Tuning an antibody Fv against a cyanobacterial DUF5340 protein

The target, a DUF5340 domain-containing protein from Cyanobacteriota (possibly just one domain of it): MEPLPLPSHIHYELLLQLLERQTLFAANQNPVLRDQVQQLIATLRKAFAQQKQLEATCQQTYVSFEHRWSLNSGRPEKAPDFLATQTKPNEES

The starting antibody Fv: VH: QVQLQQSGAELAKPGASVNLSCKASGYTFTDSFMHWVKQRPGQGLEWIGYIFVSISFASYNQQFKDKATLTADKSSSTAYMQLSRLTYEDSSVYYCARANVFSEDDTLPLDVWGTGTTVTVSS VL: DVLMTQIPLSLPVSLGDQASISCRSSQNLKSFDGDNDLEWYLQKPGQSPKLLIYKASTRASGVPDRFSGSGSGTDFTLKISRVEAEDLGVYYCFQNLYIPGTFGSGTKLEIK

This is the structural model for those sequences.
Amino acid sequence: MEPLPLPSHIHYELLLQLLERQTLFAANQNPVLRDQVQQLIATLRKAFAQQKQLEATCQQTYVSFEHRWSLNSGRPEKAPDFLATQTKPNEES
Amino acid sequence: QVQLQQSGAELAKPGASVNLSCKASGYTFTDSFMHWVKQRPGQGLEWIGYIFVSISFASYNQQFKDKATLTADKSSSTAYMQLSRLTYEDSSVYYCARANVFSEDDTLPLDVWGTGTTVTVSS
Amino acid sequence: DVLMTQIPLSLPVSLGDQASISCRSSQNLKSFDGDNDLEWYLQKPGQSPKLLIYKASTRASGVPDRFSGSGSGTDFTLKISRVEAEDLGVYYCFQNLYIPGTFGSGTKLEIK
Repeated sequence: MEPLPLPSHIHYELLLQLLERQTLFAANQNPVLRDQVQQLIATLRKAFAQQKQLEATCQQTYVSFEHRWSLNSGRPEKAPDFLATQTKPNEES
Repeated sequence: QVQLQQSGAELAKPGASVNLSCKASGYTFTDSFMHWVKQRPGQGLEWIGYIFVSISFASYNQQFKDKATLTADKSSSTAYMQLSRLTYEDSSVYYCARANVFSEDDTLPLDVWGTGTTVTVSS
Repeated sequence: DVLMTQIPLSLPVSLGDQASISCRSSQNLKSFDGDNDLEWYLQKPGQSPKLLIYKASTRASGVPDRFSGSGSGTDFTLKISRVEAEDLGVYYCFQNLYIPGTFGSGTKLEIK
């Protein structure tokens, strides 16, 4: 059985960093856009929580999963520092 | 037995810095957002910010951006808040509070609070 | 910033009375997923705050069923059907849909 492929946790970090540290301030003078950016940030926090719940379900039901950086798994890594180690496709611990 | 154990009372002089700790036990520390909240004596609650523990990403209330620095040490399951350039207005009780990603609903409420750390700034 | 307005600021009661606390937000707290992102906390004297209600109407684990939350959008209510001595303290509403998260000013529930 192939592991269930999931986004890396760093994907959520990169999106939240951009939105909270740059996009929100760039939208500050437009209340409608600012509110929409705030909603997007909140939605991403909830989406991360849902992925952690999915990962826990996998562990409880003995379904392996792996974090993938991209759909093109052969590409060189460009992830920020302290990235969790990505498992190779078709490898299971 | 989810617990958040906060460090003891701090007495500091104006202009100094203090480092407050919040040690988590009874759950997986990286499965949480850790929030920090200020309460001045006899007053209400002010939200300082949170740290997204699994990736060490912090989000701040703009009022506290230049006052507070949030960090987490995954190896010791401890969240930290450093308060810098202390003034008398920083004298307060400071709480940590977790939002657990494994709640049945994923709305991330502050379901466990620490006991608070009193910071007193005096000459 | 979202302003959270609580009324009343002080609510004197006799034990066994029904109590009702209002919270109004300056912005709609309905998130994209349809939930009302509004929470209620109780801070008993000398204690840390404790979660009572989340999603406006869902009781947290271990919270007695005499506590109920209702409302949507900008208007929310916390009710206590029969006040007991352990219910005394300060009640806060809280939102964290919009950064910065904001608390209401608090409602002190106290004996007449």

Antibody residues are marked HC (heavy chain) or LC (light chain), and unmarked residues belong to the target. Numbering is sequential along each chain. The structures here are predictions, and every change in binding is a computer model's assessment of them, not a measurement.

The site covers two helical stretches, His9 to Phe25 and Arg34 to Ala56. It combines hydrophobic side chains such as Leu16 and Phe48 with the basic Arg45, Lys46 and Lys52. The heavy chain lies across both stretches, while the light chain sits mostly between Asp35 and Lys46. Each mutant is compared with the parent, meaning the best design so far.

The LC Ser31→Glu mutant is predicted to bind far worse. In the parent, this CDR-L1 serine hydrogen-bonds to Lys46. The mutant cannot be placed reliably on the target, so its contacts are unknown. Glutamate might seem a natural partner for lysine, but LC Asp33 and LC Asp37 already pair with Lys46, and a longer acid may crowd and repel them.

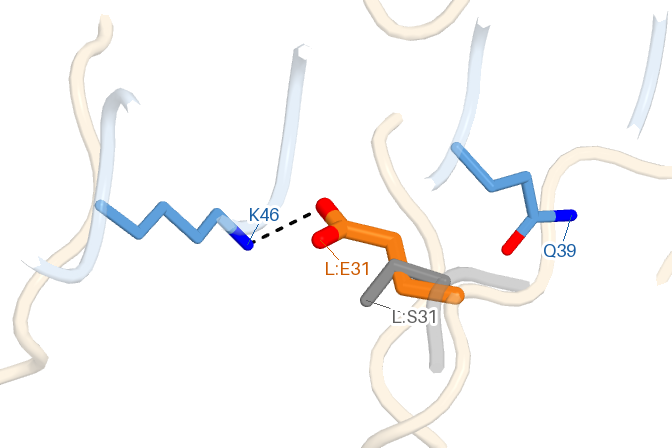
LC Ser31→Glu beside Gln39 and Lys46, with the old side chain in gray, the new one in orange and target residues in blue. Only one of the repeated predictions is pictured each time, with dashes for its possible hydrogen bonds; a bond that most other predictions lack is treated as absent in the text.

Combining HC Asp31→Gln, LC Gln27→Thr and LC Asn96→Asp gives a mutant predicted to bind far worse. In the parent, HC Asp31 forms a salt bridge with Lys52, LC Gln27 grazes Asp35, and the backbone of LC Asn96 hydrogen-bonds to Arg45. No dependable pose emerges, and the loss cannot be assigned to any one swap.

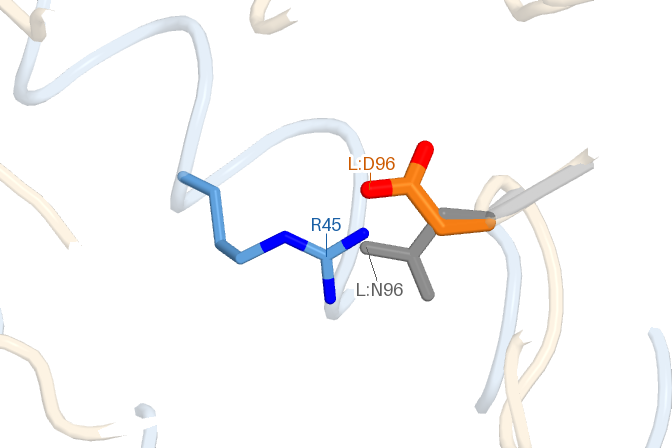
LC Asn96→Asp near Arg45, with the mutant overlaid on the parent's pose.

With HC Tyr50→Gly, predicted binding is far worse. The CDR-H2 tyrosine hydrogen-bonds to Glu20 and rests against Arg45, spanning the two stretches. The mutant's placement is uncertain, but removing the whole side chain probably leaves a cavity and loosens the loop.

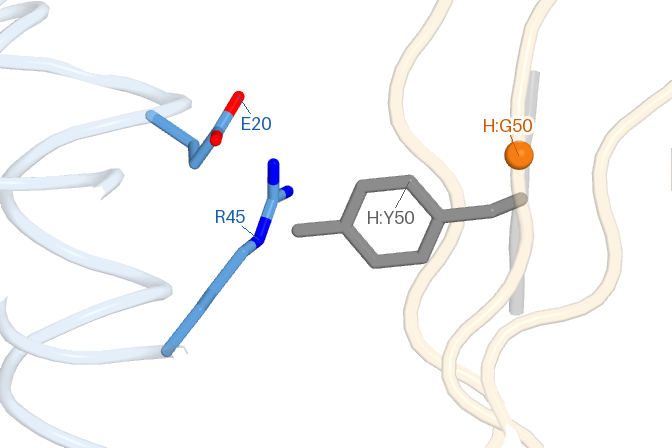
HC Tyr50→Gly with Glu20 and Arg45.

A mutant carrying HC Phe52→Trp, HC Leu108→Arg and LC Phe32→Ala is predicted to bind far worse. The original residues lie against Leu16 and Phe48, against Arg45, and against Gln39, respectively. Without a trustworthy pose, there are only suspects: tryptophan may be too large, arginine brings positive charge toward Arg45, and alanine gives up surface.

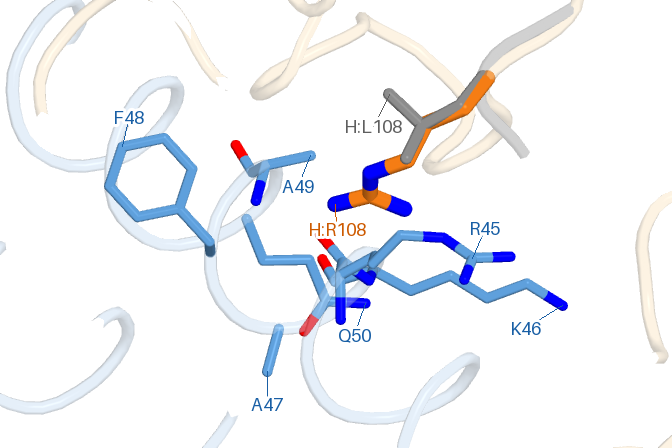
HC Leu108→Arg, overlaid on the parent's pose, with the target from Arg45 to Gln50.

The HC Ile55→Val mutant is predicted to bind better. Isoleucine contacts His9 and Glu13, and valine keeps both while adding Ile10. Nearby, HC Phe52 gains contact with Tyr12, HC Phe33 with Phe48, and HC Asp31 nestles against Lys52. Shedding a methyl group seems to let CDR-H2 settle more closely. This mutant becomes the parent.

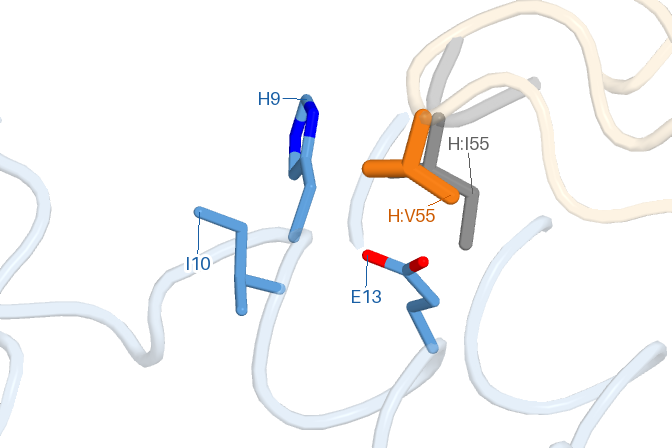
HC Ile55→Val with His9, Ile10 and Glu13.

Swapping HC Phe57→Leu yields a mutant predicted to bind worse. The ring stretches along Glu13, Leu16, Gln17, Glu20 and Arg21, whereas leucine misses Glu20 and Arg21. HC Asp106 also loses its hydrogen bond to Gln50. A broad, flat side chain probably covers this helix face more fully.

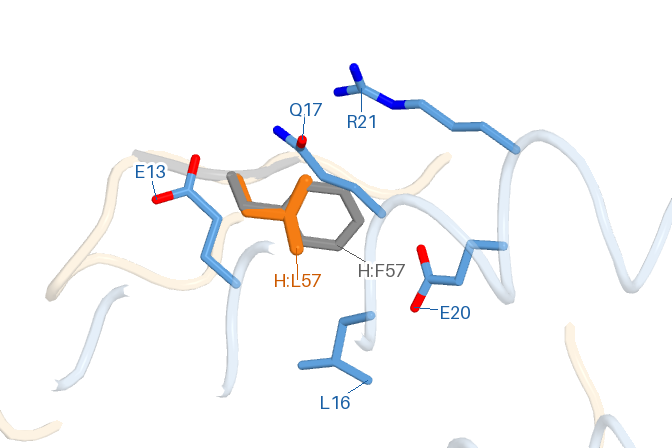
HC Phe57→Leu along Glu13, Leu16, Gln17, Glu20 and Arg21.

For HC Asp31→Glu, the prediction is worse binding. Glutamate still touches Lys52 but no longer forms the salt bridge. The charge is unchanged, so the extra methylene probably carries the carboxylate out of position.

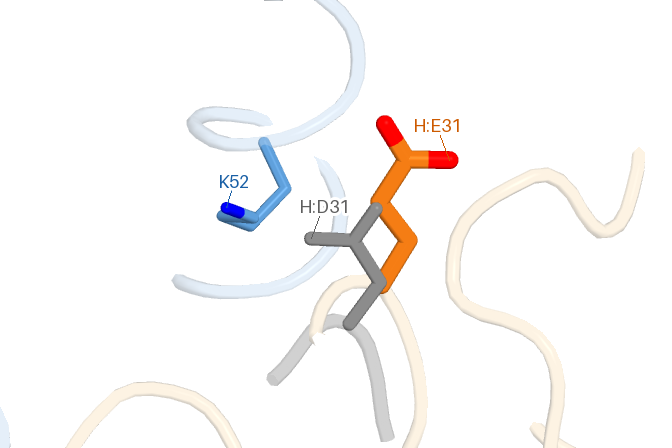
HC Asp31→Glu beside Lys52.

Together, HC Val55→Ile, HC Val101→Ile and HC Ser103→Pro give a mutant predicted to bind worse. HC Ile55 trades Ile10 for Phe48, and the contacts of HC Phe33 with Phe48 and HC Phe52 with Tyr12 disappear. In CDR-H3, HC Ile101 keeps Ala49 but loses Phe48, Lys52 and a backbone hydrogen bond to Gln53. HC Pro103, which has no backbone NH, merely brushes Gln53 where serine's backbone bonded to it. HC Leu108 picks up Ala49, but the loop appears to lose grip overall, with no one swap clearly responsible.

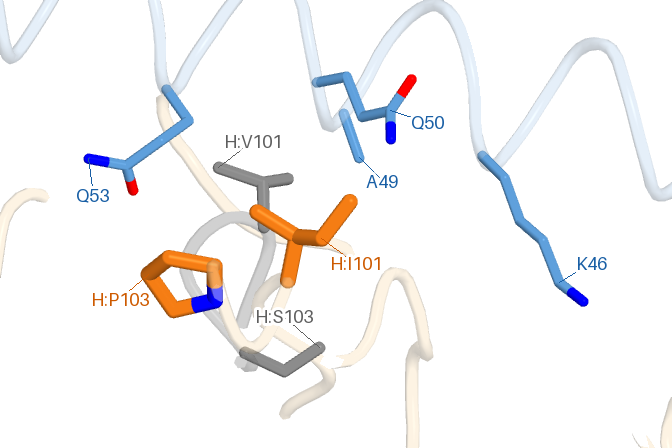
HC Val101→Ile and HC Ser103→Pro near Lys46, Ala49, Gln50 and Gln53, with the parent overlaid on the mutant's pose.

The LC Asn96→Asp mutant is predicted to bind better. This CDR-L3 position keeps its backbone hydrogen bond to Arg45 and adds a salt bridge to it, while HC Asp31 loses some packing against Lys52. Aspartate is nearly the shape of asparagine, so it likely supplies charge with little rearrangement. The swap is carried forward, and the earlier loss in the mutant containing it now points toward its companions or their combination.

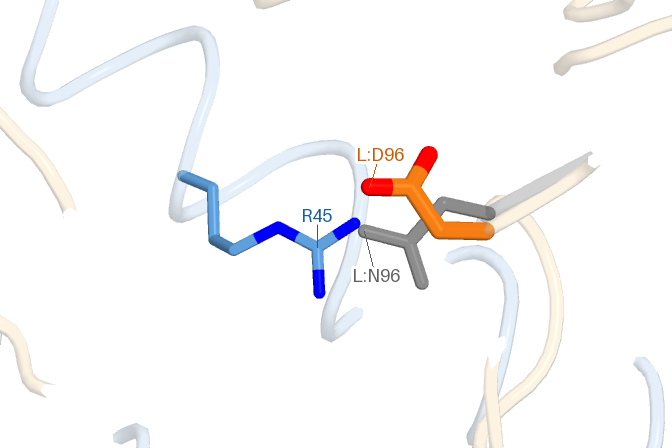
LC Asn96→Asp beside Arg45.

With HC Phe33→Tyr, HC Phe52→Met and HC Val101→Leu, the mutant is predicted to bind better. HC Tyr33 stays against Arg45 and Phe48, and its hydroxyl allows a new hydrogen bond to the Arg45 backbone. HC Met52 holds Leu16 and Phe48 but releases Tyr12, and HC Leu101 preserves valine's contacts. HC Leu108 gains Lys46. Against that, HC Tyr50 and HC Ser54 lose hydrogen bonds to Glu20 and His9, and HC Asp106 loses packing against Gln50. This mutant cannot apportion the credit, and all three swaps enter the parent.

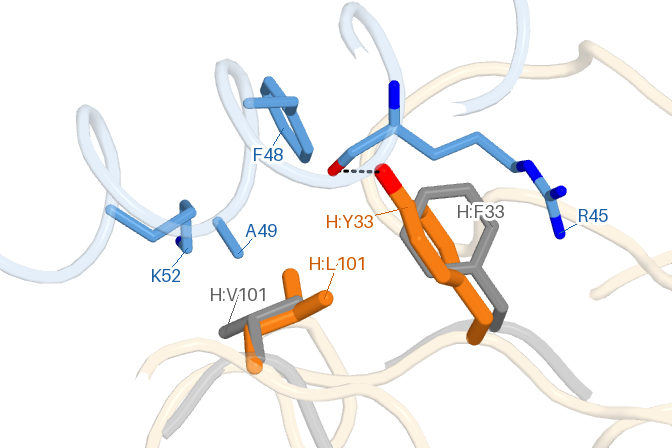
HC Val101→Leu and HC Phe33→Tyr with Arg45, Phe48, Ala49 and Lys52.

The combination of HC Met52→Gln, HC Ser54→Leu and LC Leu97→Gln is predicted to bind far worse. In the parent, both heavy-chain positions touch Phe48, HC Met52 also touches Leu16, and LC Leu97 leans on Gln39. The mutant's pose is too uncertain to interpret. A polar amide on the hydrophobic patch, or added bulk beside it, could be at fault, as could the light-chain swap.

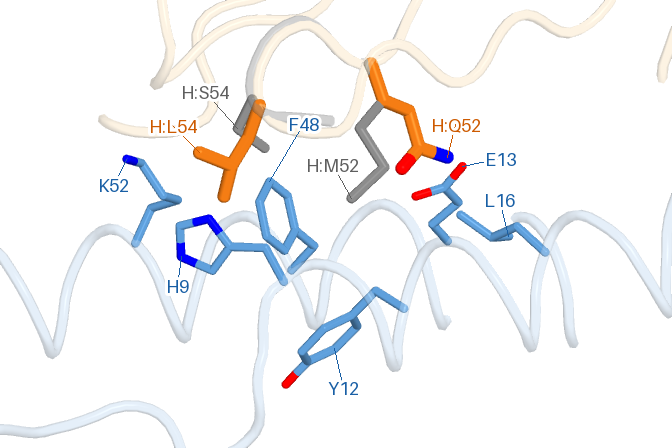
HC Met52→Gln and HC Ser54→Leu, overlaid on the parent's pose, with His9, Tyr12, Glu13, Leu16, Phe48 and Lys52.

After LC Phe32→Asn, predicted binding is about the same. Asparagine keeps the backbone hydrogen bond to Gln39 and also lies against that residue, while HC Leu108 loses Lys46. The ring seems dispensable, perhaps because the bond comes from the main chain. The parent keeps phenylalanine.

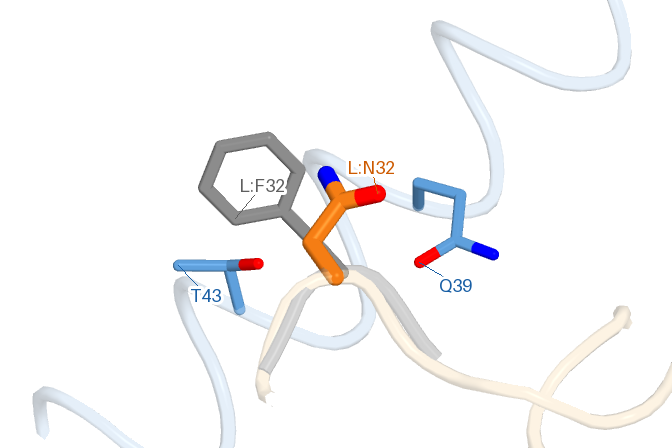
LC Phe32→Asn with Gln39 and Thr43.

The mutant with HC Tyr50→Glu, HC Ser54→Asp and LC Ile99→Thr is predicted to bind worse. HC Glu50 stays against Arg45 and adds a salt bridge. HC Asp54 keeps Phe48, forms a salt bridge with Lys52 and hydrogen-bonds to His9. LC Thr99 retains the backbone bond to Gln38 but loses Glu20, and LC Asp96 loses its backbone bond to Arg45. The new ion pairs may not repay the cost of stripping water from their charges and giving up hydrophobic bulk.

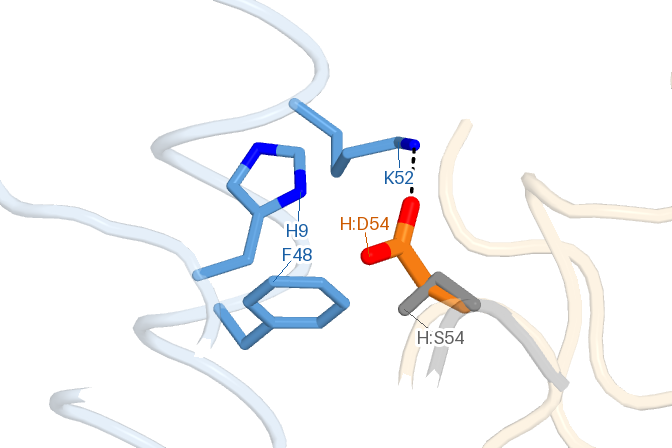
HC Ser54→Asp with His9, Phe48 and Lys52, with the parent overlaid on the mutant's pose.

Introducing HC Val55→Ser, LC Asp37→Trp and LC Tyr98→Asn produces a mutant predicted to bind worse. HC Ser55 touches only Glu13, letting go of His9 and Ile10. LC Trp37 exchanges the salt bridge to Lys46 for packing against Ala42 and Lys46. LC Asn98 keeps Gln38 but loses Asp35 and the hydrogen bond to Gln39. LC Leu97 and LC Ile99 also slip off Gln39 and Glu20, although HC Tyr50 regains its bond to Glu20. Any of the swaps could contribute.

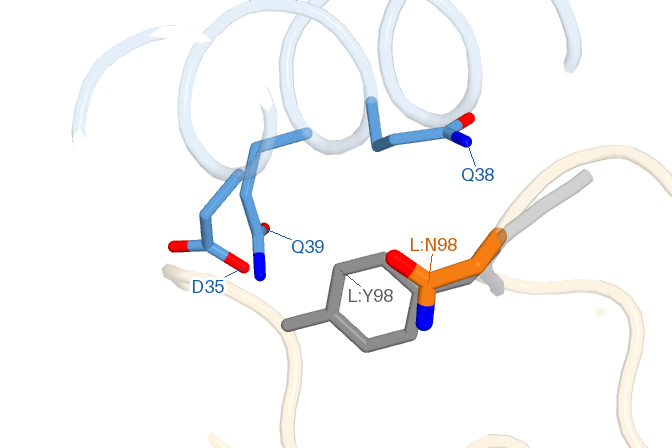
LC Tyr98→Asn with Asp35, Gln38 and Gln39.

The HC Asp31→Asn mutant is predicted to bind about as well as the parent. A hydrogen bond to Lys52 replaces the salt bridge. Set beside the glutamate result, this suggests that a short polar side chain matters more here than charge. Aspartate stays.

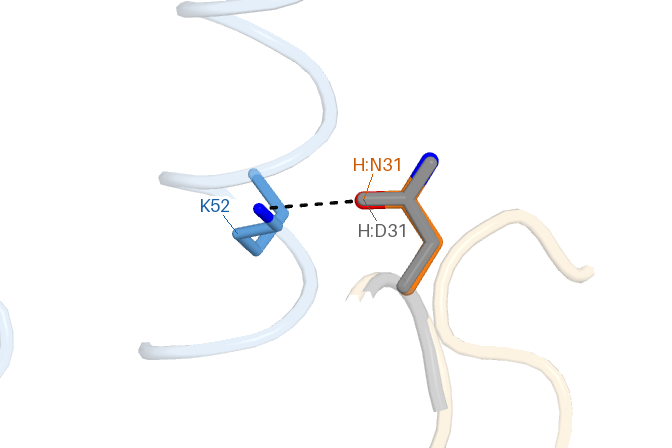
HC Asp31→Asn beside Lys52.

With LC Ile99→Leu, predicted binding is essentially unchanged. Leucine keeps the contact with Glu20 and the backbone bond to Gln38, so either isomer seems to fit. Added hydrogen bonds from HC Tyr50 to Glu20 and LC Gln27 to Asp35 bring no clear gain, and the swap is not kept.

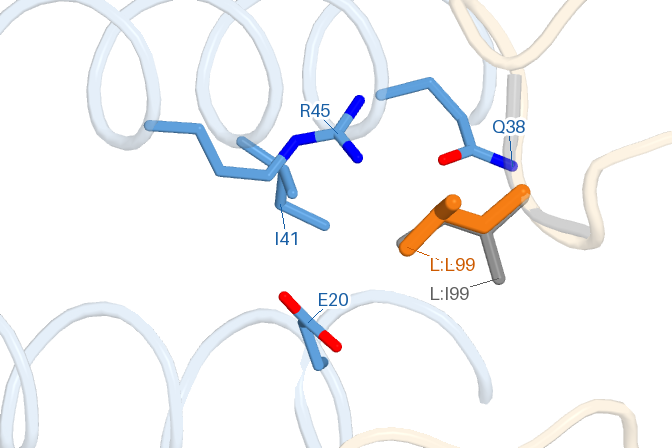
LC Ile99→Leu with Glu20, Gln38, Ile41 and Arg45.

The HC Met52→Phe mutant is predicted to bind worse. Phenylalanine keeps Leu16 and Phe48 and recovers Tyr12, while HC Ser54 again bonds to His9 and HC Asp106 again touches Gln50. These gains do not explain the result, though flexible methionine may fit with less strain. Being a single swap, this does show that methionine is favored over phenylalanine in this parent.

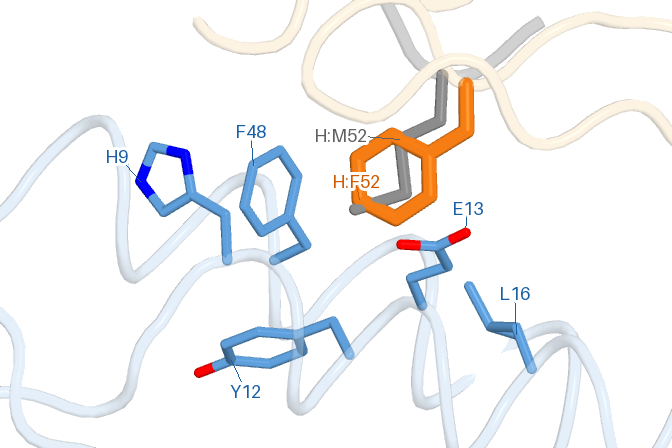
HC Met52→Phe with His9, Tyr12, Glu13, Leu16 and Phe48.

Made in the current parent, HC Phe57→Leu is predicted to bind worse. Leucine keeps Glu13, Leu16 and Gln17 but falls short of Glu20. The same loss in two backgrounds supports the idea that the ring's reach matters.

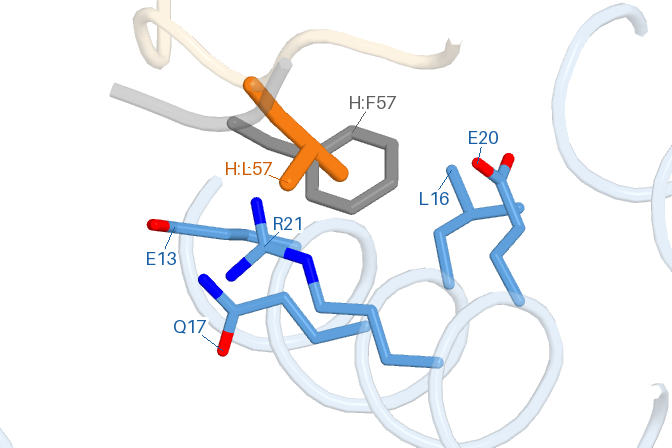
HC Phe57→Leu with Glu13, Leu16, Gln17, Glu20 and Arg21.

The best design carries HC Phe33→Tyr, HC Phe52→Met, HC Ile55→Val, HC Val101→Leu and LC Asn96→Asp. It is predicted to bind far better than the starting Fv, and its interface is modelled with confidence.

Its sequence: VH: QVQLQQSGAELAKPGASVNLSCKASGYTFTDSYMHWVKQRPGQGLEWIGYIMVSVSFASYNQQFKDKATLTADKSSSTAYMQLSRLTYEDSSVYYCARANLFSEDDTLPLDVWGTGTTVTVSS VL: DVLMTQIPLSLPVSLGDQASISCRSSQNLKSFDGDNDLEWYLQKPGQSPKLLIYKASTRASGVPDRFSGSGSGTDFTLKISRVEAEDLGVYYCFQDLYIPGTFGSGTKLEIK

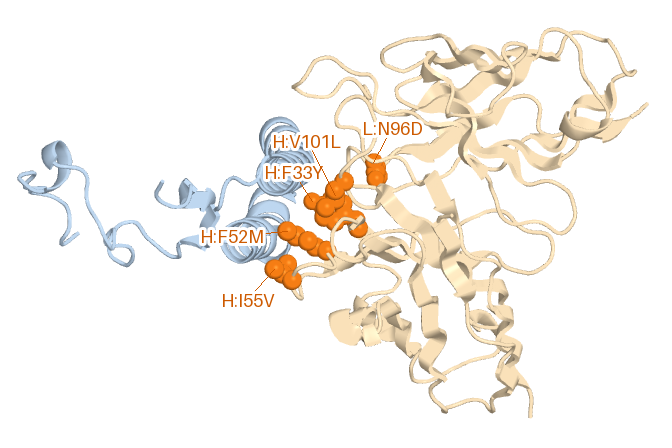
The whole final complex, with the target in pale blue, the antibody in pale orange and the side chains that differ from the start as orange spheres.

On this target, the predictions favor closely fitted hydrophobic side chains in CDR-H2: valine at HC 55 against His9 and Ile10, methionine at HC 52 against Leu16 and Phe48, and an aromatic ring at HC 57 reaching Glu20. Around Arg45, they favor keeping tyrosine at HC 50 and placing aspartate at LC 96. Lys52 suits a short polar partner at HC 31, either aspartate or asparagine.

The best design also sets HC Tyr33 against Arg45, HC Leu101 and HC Phe102 along the helix from Phe48 to Ala56, LC Asp33 and LC Asp37 against Lys46, and LC Tyr98 against Asp35, Gln38 and Gln39, though no single swap tests these. LC 32 tolerates asparagine and LC 99 tolerates leucine. The predictions argue against glutamate at position 31 of either chain, against shrinking HC 50 or HC 57, and against assuming that an extra salt bridge or contact makes a better binder.